Designing a nanobody against Immunity protein 50

The target is Immunity protein 50 from Flavobacterium terrigena, possibly a single domain of it. Nothing here is measured in a lab: structures and outcomes alike are computed.

Target sequence: MLAPKNIGNSFYMIEEILNRYESFSDSLISKICYERSNQNDGKIEVFIRCMNAYNDYQFESIKLVLTDVIEFRLIENNPFSALVVNSALLIKQDDFIIIDFFPDIFNEGLKLNSESDFMIRAKGINYQVLK

Starting nanobody: QVQLQESGGGLVQAGGSLRLSCAASGRTRSIKEVGWFRQAPGKEREFVATIILRAGTAYYTDSVKGRFTISRDNAKNTVYLQMNSLKPDDTAVYYCAARGSLAYAQWTPETFDYWGQGTQVTVSS

This is the structural model for those sequences.
Amino acid sequence: MLAPKNIGNSFYMIEEILNRYESFSDSLISKICYERSNQNDGKIEVFIRCMNAYNDYQFESIKLVLTDVIEFRLIENNPFSALVVNSALLIKQDDFIIIDFFPDIFNEGLKLNSESDFMIRAKGINYQVLK
Amino acid sequence: QVQLQESGGGLVQAGGSLRLSCAASGRTRSIKEVGWFRQAPGKEREFVATIILRAGTAYYTDSVKGRFTISRDNAKNTVYLQMNSLKPDDTAVYYCAARGSLAYAQWTPETFDYWGQGTQVTVSS
Repeated sequence: MLAPKNIGNSFYMIEEILNRYESFSDSLISKICYERSNQNDGKIEVFIRCMNAYNDYQFESIKLVLTDVIEFRLIENNPFSALVVNSALLIKQDDFIIIDFFPDIFNEGLKLNSESDFMIRAKGINYQVLK
Repeated sequence: QVQLQESGGGLVQAGGSLRLSCAASGRTRSIKEVGWFRQAPGKEREFVATIILRAGTAYYTDSVKGRFTISRDNAKNTVYLQMNSLKPDDTAVYYCAARGSLAYAQWTPETFDYWGQGTQVTVSS
């Protein structure tokens, strides 16, 4: 498969994250941190336990870091437990990245859910493995 | 280098059931998702169902939800499509397809890397 030649672009990071962590299948979100100062772009950190396909599918805890946050939606509907993710949609659209932890399912695939309980639009994404 | 071989097609009366099998061989550790497509005479190949092999998460096109079930046996490198309550409109050649990346959100033929030869399913009224 040939990727676009936009070297260092977010497509390669998106593909790496999705394939390493199996699109966050069977994942649990335990903590969400939003930070914004009056002089800086927003940052959202998502603490998530997910399987690592490159380590024999062992579960590990990671911190997804969304930078230069443009918008996000977070609706708490279950006050007793962590959010369960069956499969996340993570795509690049124009110059930004969108992650939707509760995407719609259509005949042609996964689609952004305008009523998603948790989605983030940002300019950057990376992750850090936690201890 | 993945080879896919479908089996289980045939002729069945409306309301009946069939189970299709898709056996994978070759570099099977490189595939992450296996799906079924179908093509009726004079129509384009269309998505039916797919499964993420590790997690077992399954997705279906609307017209088969509640009637078809996709499953896998990773030890046998085999994916199954159980088709119940079959209708004449389900008549088609069914193709097994596989891909090695979860970076595609769409289930269209061009996003799948490996294909079987197809198996005919015919549902008579």

Numbering runs sequentially along each chain rather than following an antibody scheme.

The nanobody starts against a target helix, with Lys32 in CDR1 forming a salt bridge to the target's Glu22, and CDR3 residues 101 to 103 meeting its Glu15, Asn19 and Glu22. Binder Ala105 and Trp107 make backbone hydrogen bonds to a target loop, whose Asn107 also bonds to framework residues Thr61 and Asp62. In CDR2, Arg54 rests on the target's Met51 and Tyr57. Each round alters the baseline, the best design so far.

Problem 1. Classify the predicted effect of R54V, T57P and A105G on affinity: enhancing, neutral or detrimental?

Solution. Strongly detrimental, with no reliable placement on the target. Valine shortens the side chain that lay on the target's Met51 and Tyr57, proline constrains CDR2, and glycine may loosen CDR3. Any could be responsible.

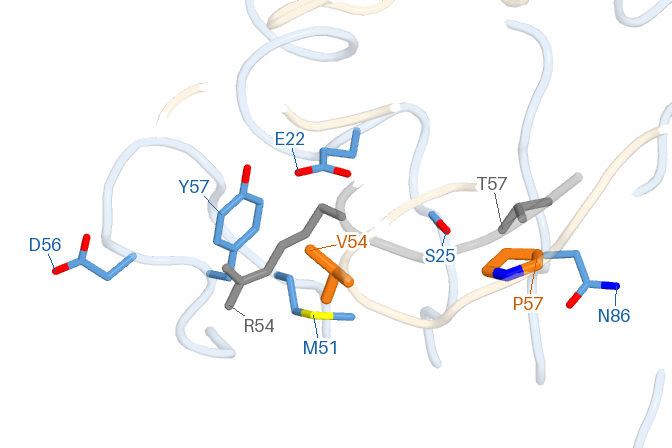
R54V and T57P near target Met51, Tyr57 and Asn86, with old side chains gray, new ones orange and target residues blue. Dashes in these pictures mark polar contacts in a single prediction; a bond that most other predictions lack is treated as absent in the text.

Problem 2. Suppose Y59R were introduced into CDR2. What would happen to predicted binding?

Solution. It would likely improve. Tyrosine lay against the target's Ile105 and Leu110. Arginine keeps the Ile105 contact and hydrogen-bonds to target Ser87, suggesting that a long stem with a polar tip suits this mixed surface. Y59R joins the baseline.

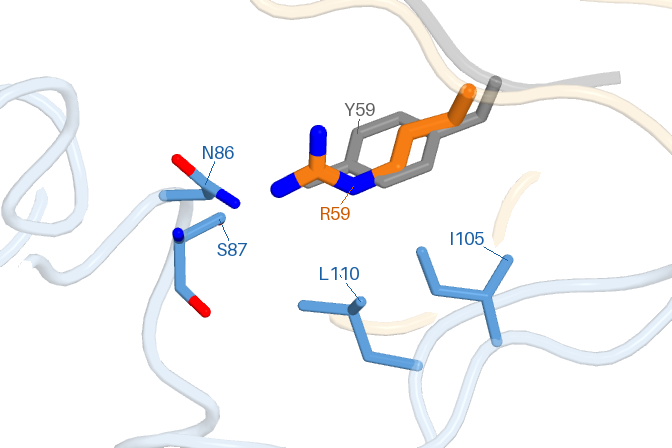
Y59R beside target Ser87, Ile105 and Leu110.

Problem 3. Predict the direction in which A103Y, A105S and Q106E, all in CDR3, shift affinity.

Solution. Downward; predicted affinity drops sharply. Tyr103 extends alanine's contact with target Glu15 to Pro4, Phe11 and Ile14, and Ser105 keeps its backbone bond. Glu106 brings negative charge near target Glu108, which may be unfavorable, but the contacts show no clear cause.

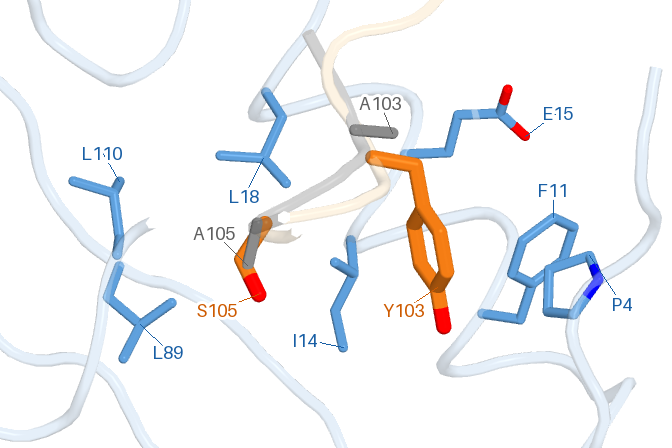
A103Y and A105S with target Phe11, Ile14, Glu15 and Leu110.

Problem 4. Are R59Y, G100E and A103V together expected to be enhancing, neutral or detrimental?

Solution. Detrimental. Restoring Tyr59 gives up the bond to target Ser87, reversing the earlier gain and plausibly contributing here. Glu100 only grazes target Asn19, while Val103 touches target Glu15 as alanine did.

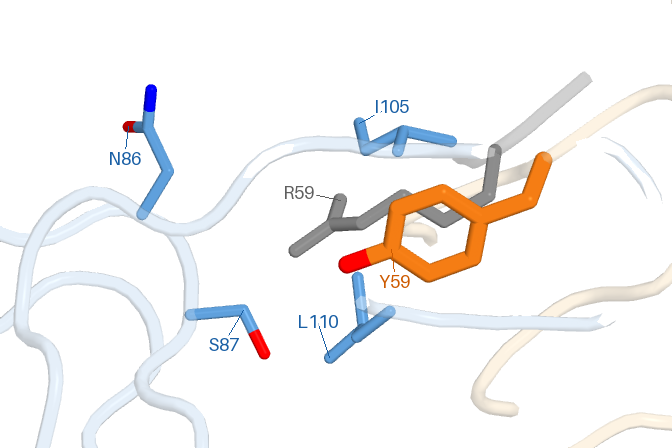
R59Y near target Ser87, Ile105 and Leu110.

Problem 5. Suppose CDR2 received I52R. How would modelled binding respond?

Solution. It would probably weaken. Isoleucine skims the target's Glu22 and Ser25, and arginine comes near more residues without bonding to any, perhaps leaving its charge poorly compensated. Binder Trp107 also loses contact with target Leu110.

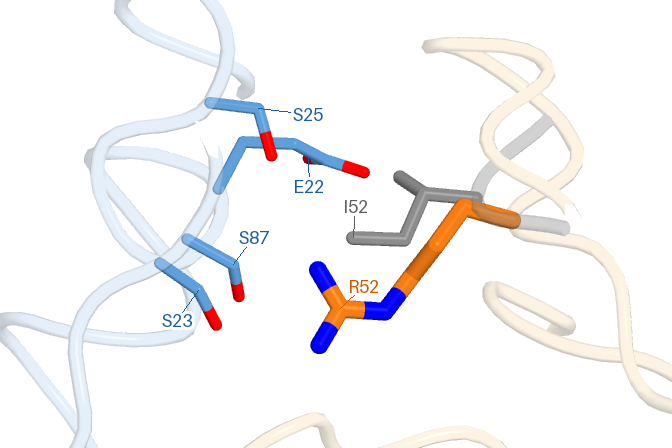
I52R near target Glu22, Ser23, Ser25 and Ser87.

Problem 6. Predict which way A103L moves affinity.

Solution. Steeply downward in the prediction. Leucine adds target Phe11 to alanine's Glu15 contact, and binder Ser101 gains a bond to that glutamate. These apparent gains leave the drop unexplained.

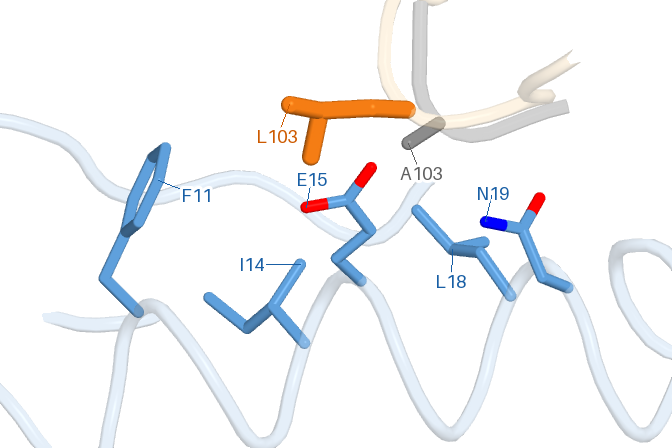
A103L beside target Phe11 and Glu15.

Problem 7. How would you classify the computed effect of A55F, R59F and A105N?

Solution. Strongly detrimental, leaving the docking uncertain. Phenylalanine adds bulk where Ala55 brushed target Met51, and at position 59 it cannot supply the bond to target Ser87. Asn105 enlarges a residue held close to target Leu110. Their effects cannot be separated.

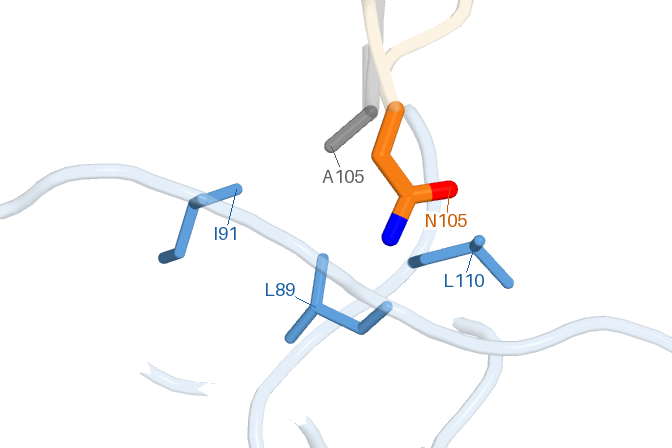
A105N laid onto the earlier design's pose, near target Leu89, Ile91 and Leu110.

Problem 8. Suppose R54Q, L102W and A103E were introduced. What would binding be expected to do?

Solution. It would probably weaken greatly, and no dependable pose emerges. Glu103 would put an acid beside target Glu15, Trp102 might crowd target Glu22 where leucine fitted, and Gln54 removes a positive charge near target Asp56.

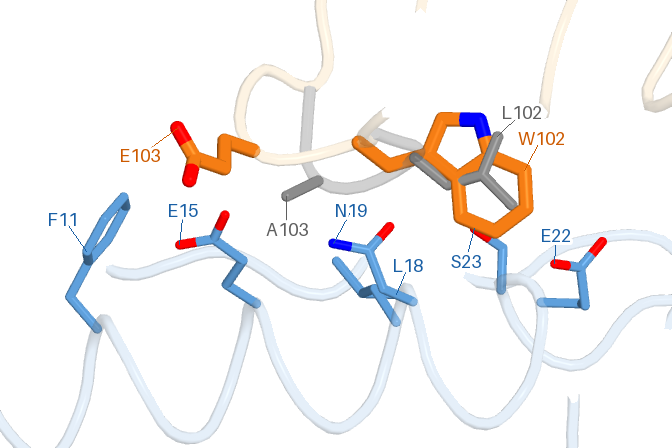
L102W and A103E laid onto the earlier design's pose, near target Glu15, Asn19 and Glu22.

Problem 9. Predict the direction in which I52T shifts affinity.

Solution. Downward; modelled affinity drops. The smaller, more polar threonine loses isoleucine's light touch on target Glu22 and Ser25, so even that marginal contact may be useful.

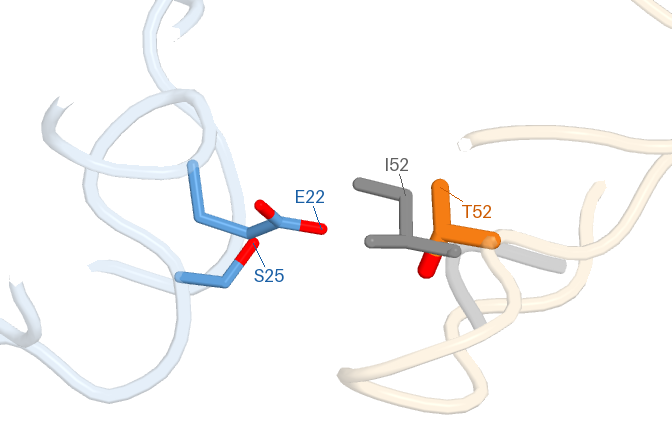
I52T with target Glu22 and Ser25.

Problem 10. Classify the predicted effect of A103P: enhancing, neutral or detrimental?

Solution. Strongly detrimental, with no trustworthy binding arrangement. Proline replaces the alanine against target Glu15 and restricts the backbone, possibly disturbing neighboring Leu102's bond to target Asn19.

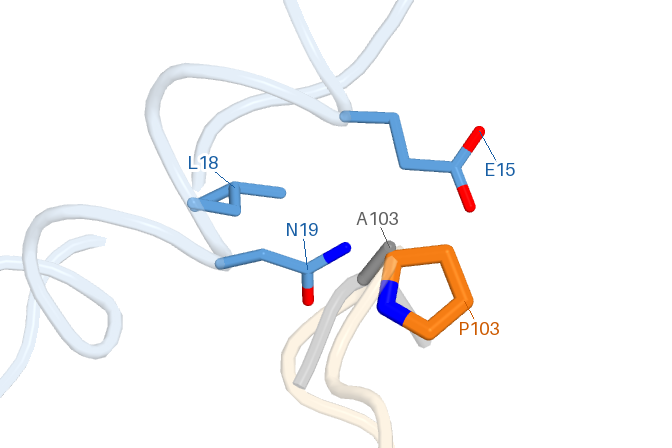
A103P near target Glu15, Leu18 and Asn19.

Problem 11. Suppose CDR3 carried W107R. What would happen to modelled binding?

Solution. It would probably weaken severely, as the nanobody no longer docks convincingly. Tryptophan covered target Ile105, Glu108, Gly109 and Leu110. Flexible, charged arginine probably cannot replace that broad ring, even with a glutamate nearby.

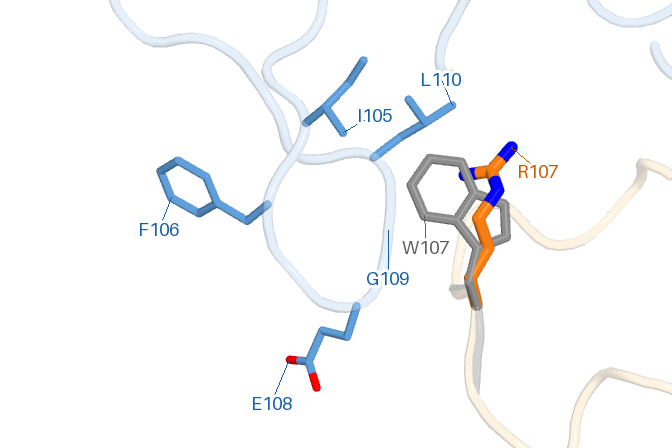
W107R laid onto the earlier design's pose, beside target Ile105, Glu108, Gly109 and Leu110.

Problem 12. Predict how T57D, R59Q and A103P together shift affinity.

Solution. Far downward in the prediction, without a settled pose. A103P did this alone and may suffice here. That obscures the effects of adding an acid near target Ser25 and shortening the side chain that reached target Ser87.

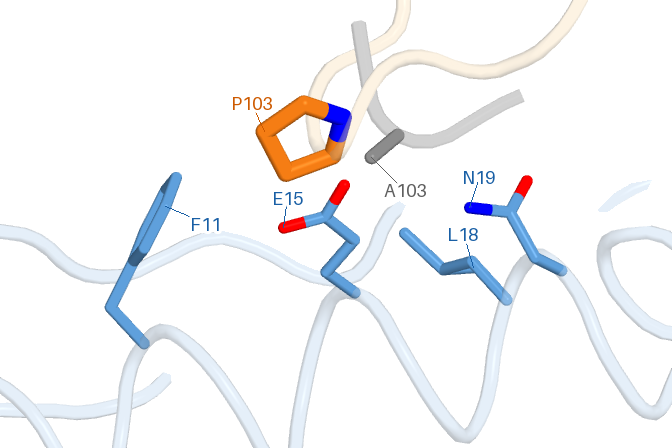
A103P laid onto the earlier design's pose, near target Phe11, Glu15 and Asn19.

Problem 13. Classify the expected effect of I52R, A55I and A103Y on affinity.

Solution. Strongly enhancing, and the pose shifts. Arg52 now forms a salt bridge with target Glu22 and hydrogen-bonds to its backbone and to Ser25. Ile55 lies against target Glu22, Met51 and Tyr57, where alanine made only glancing contacts. Tyr103 covers target Phe11, Ile14 and Glu15.

I52R fared worse alone, and A103Y belonged to a losing set, so their value appears to depend on context. Perhaps the shifted pose lets charge pairing and hydrophobic packing coexist. All three enter the baseline, with none credited individually.

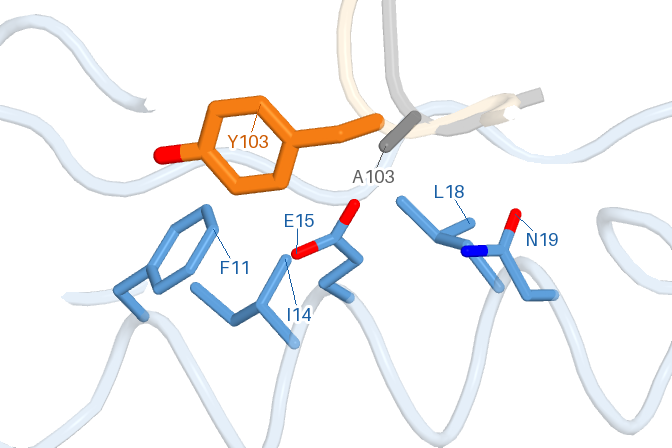
A103Y against target Phe11, Ile14 and Glu15.

Problem 14. Suppose A105W, W107A and D113V were introduced into CDR3. What would happen to predicted binding?

Solution. It would probably weaken greatly. Trp105 loses the backbone bond to target Leu110. Ala107 keeps its bond to target Glu108 but loses the ring's packing, and Val113 no longer touches target Leu2. A tryptophan two positions earlier does not seem to compensate.

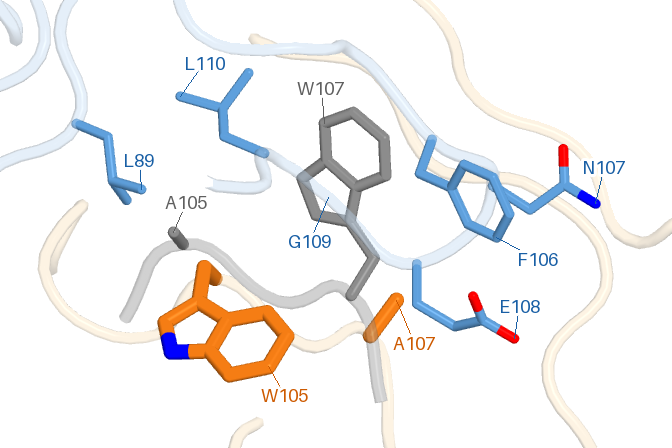
A105W and W107A along target Glu108, Gly109 and Leu110.

Problem 15. Predict the direction in which I55V, S101G and L102F move affinity.

Solution. Downward; computed affinity falls sharply and the placement becomes unreliable. Glycine removes the hydroxyl of Ser101, which bonded to target Glu15 and Asn19. Valine trims the packing on target Met51 and Tyr57, and phenylalanine may crowd target Glu22.

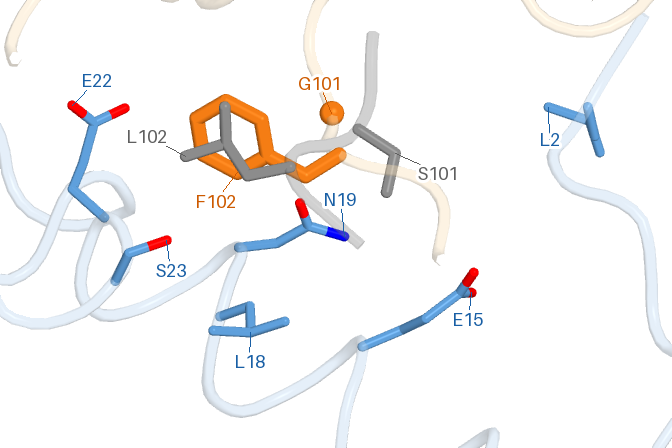
L102F and S101G near target Glu15, Asn19 and Glu22.

Problem 16. Are R29K, L53W and G100D, one in each CDR, predicted to be enhancing, neutral or detrimental?

Solution. Enhancing, and all three join the baseline. None of the old residues steadily touches the target, and of the new ones only Asp100 brushes its Asn19. Binder Arg52 even loses some contact with target Glu22. The contacts do not explain the gain, though the loops may be better shaped.

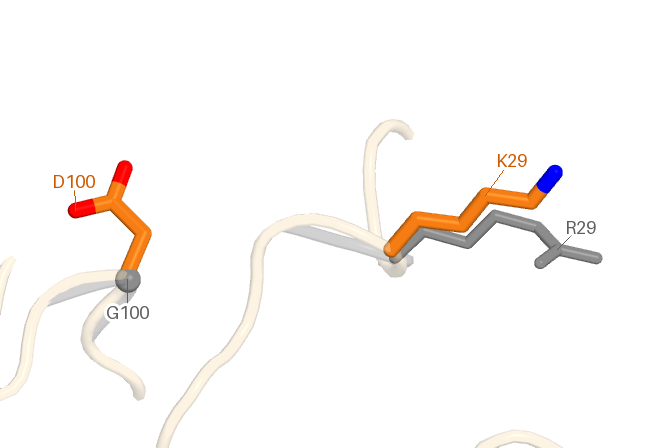
G100D and R29K, with no target residue close enough to be drawn.

Problem 17. Suppose CDR3 received S101Y, A105V and E110D. How would modelled binding respond?

Solution. It would probably weaken greatly, with a shift in pose. Tyr101 still bonds to target Glu15 but only rests against Asn19. Val105 loses the backbone bond to target Leu110, perhaps through crowding. Binder position 110 stays clear of the target.

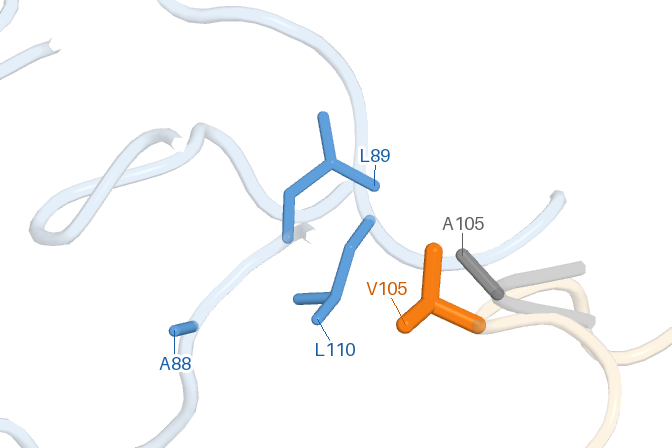
A105V near target Ala88, Leu89 and Leu110.

The best design is the baseline from round 16, carrying R29K, I52R, L53W, A55I, Y59R, G100D and A103Y. It is predicted to bind far better than the start, with a confidently modelled interface.

Final nanobody: QVQLQESGGGLVQAGGSLRLSCAASGRTKSIKEVGWFRQAPGKEREFVATIRWRIGTARYTDSVKGRFTISRDNAKNTVYLQMNSLKPDDTAVYYCAARDSLYYAQWTPETFDYWGQGTQVTVSS

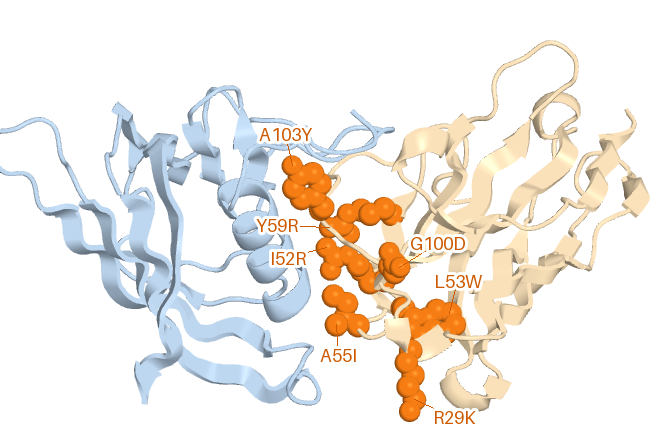
The final complex, with the target pale blue, the binder pale orange and side chains that differ from the start as orange spheres.

The predictions favor a binder that holds both the target's helix and its loop. On the helix, binder Lys32 and Arg52 pair with target Glu22, small, polar Ser101 bonds to Glu15 and Asn19, and Leu102 adds a backbone bond to Asn19. Tyr103 covers the target's Phe11 and Ile14, while hydrophobic Ile55 meets its Met51 and Tyr57 and Arg54 pairs with its Asp56. Arg52, Ile55 and Tyr103 are supported only as a set.

At the loop, the predictions favor a broad aromatic ring at binder position 107, alanine at 105 with its backbone bond to target Leu110, and polar Thr61 and Asp62 against target Asn107. Arginine is preferred to tyrosine at binder position 59, although its bond to target Ser87 is not a steady feature of the final model.

They disfavor proline or leucine at binder position 103, threonine at 52 and arginine at 107, each tested alone. Replacing binder Ser101, Leu102 or Ala105 also accompanies large predicted losses, though always alongside other substitutions.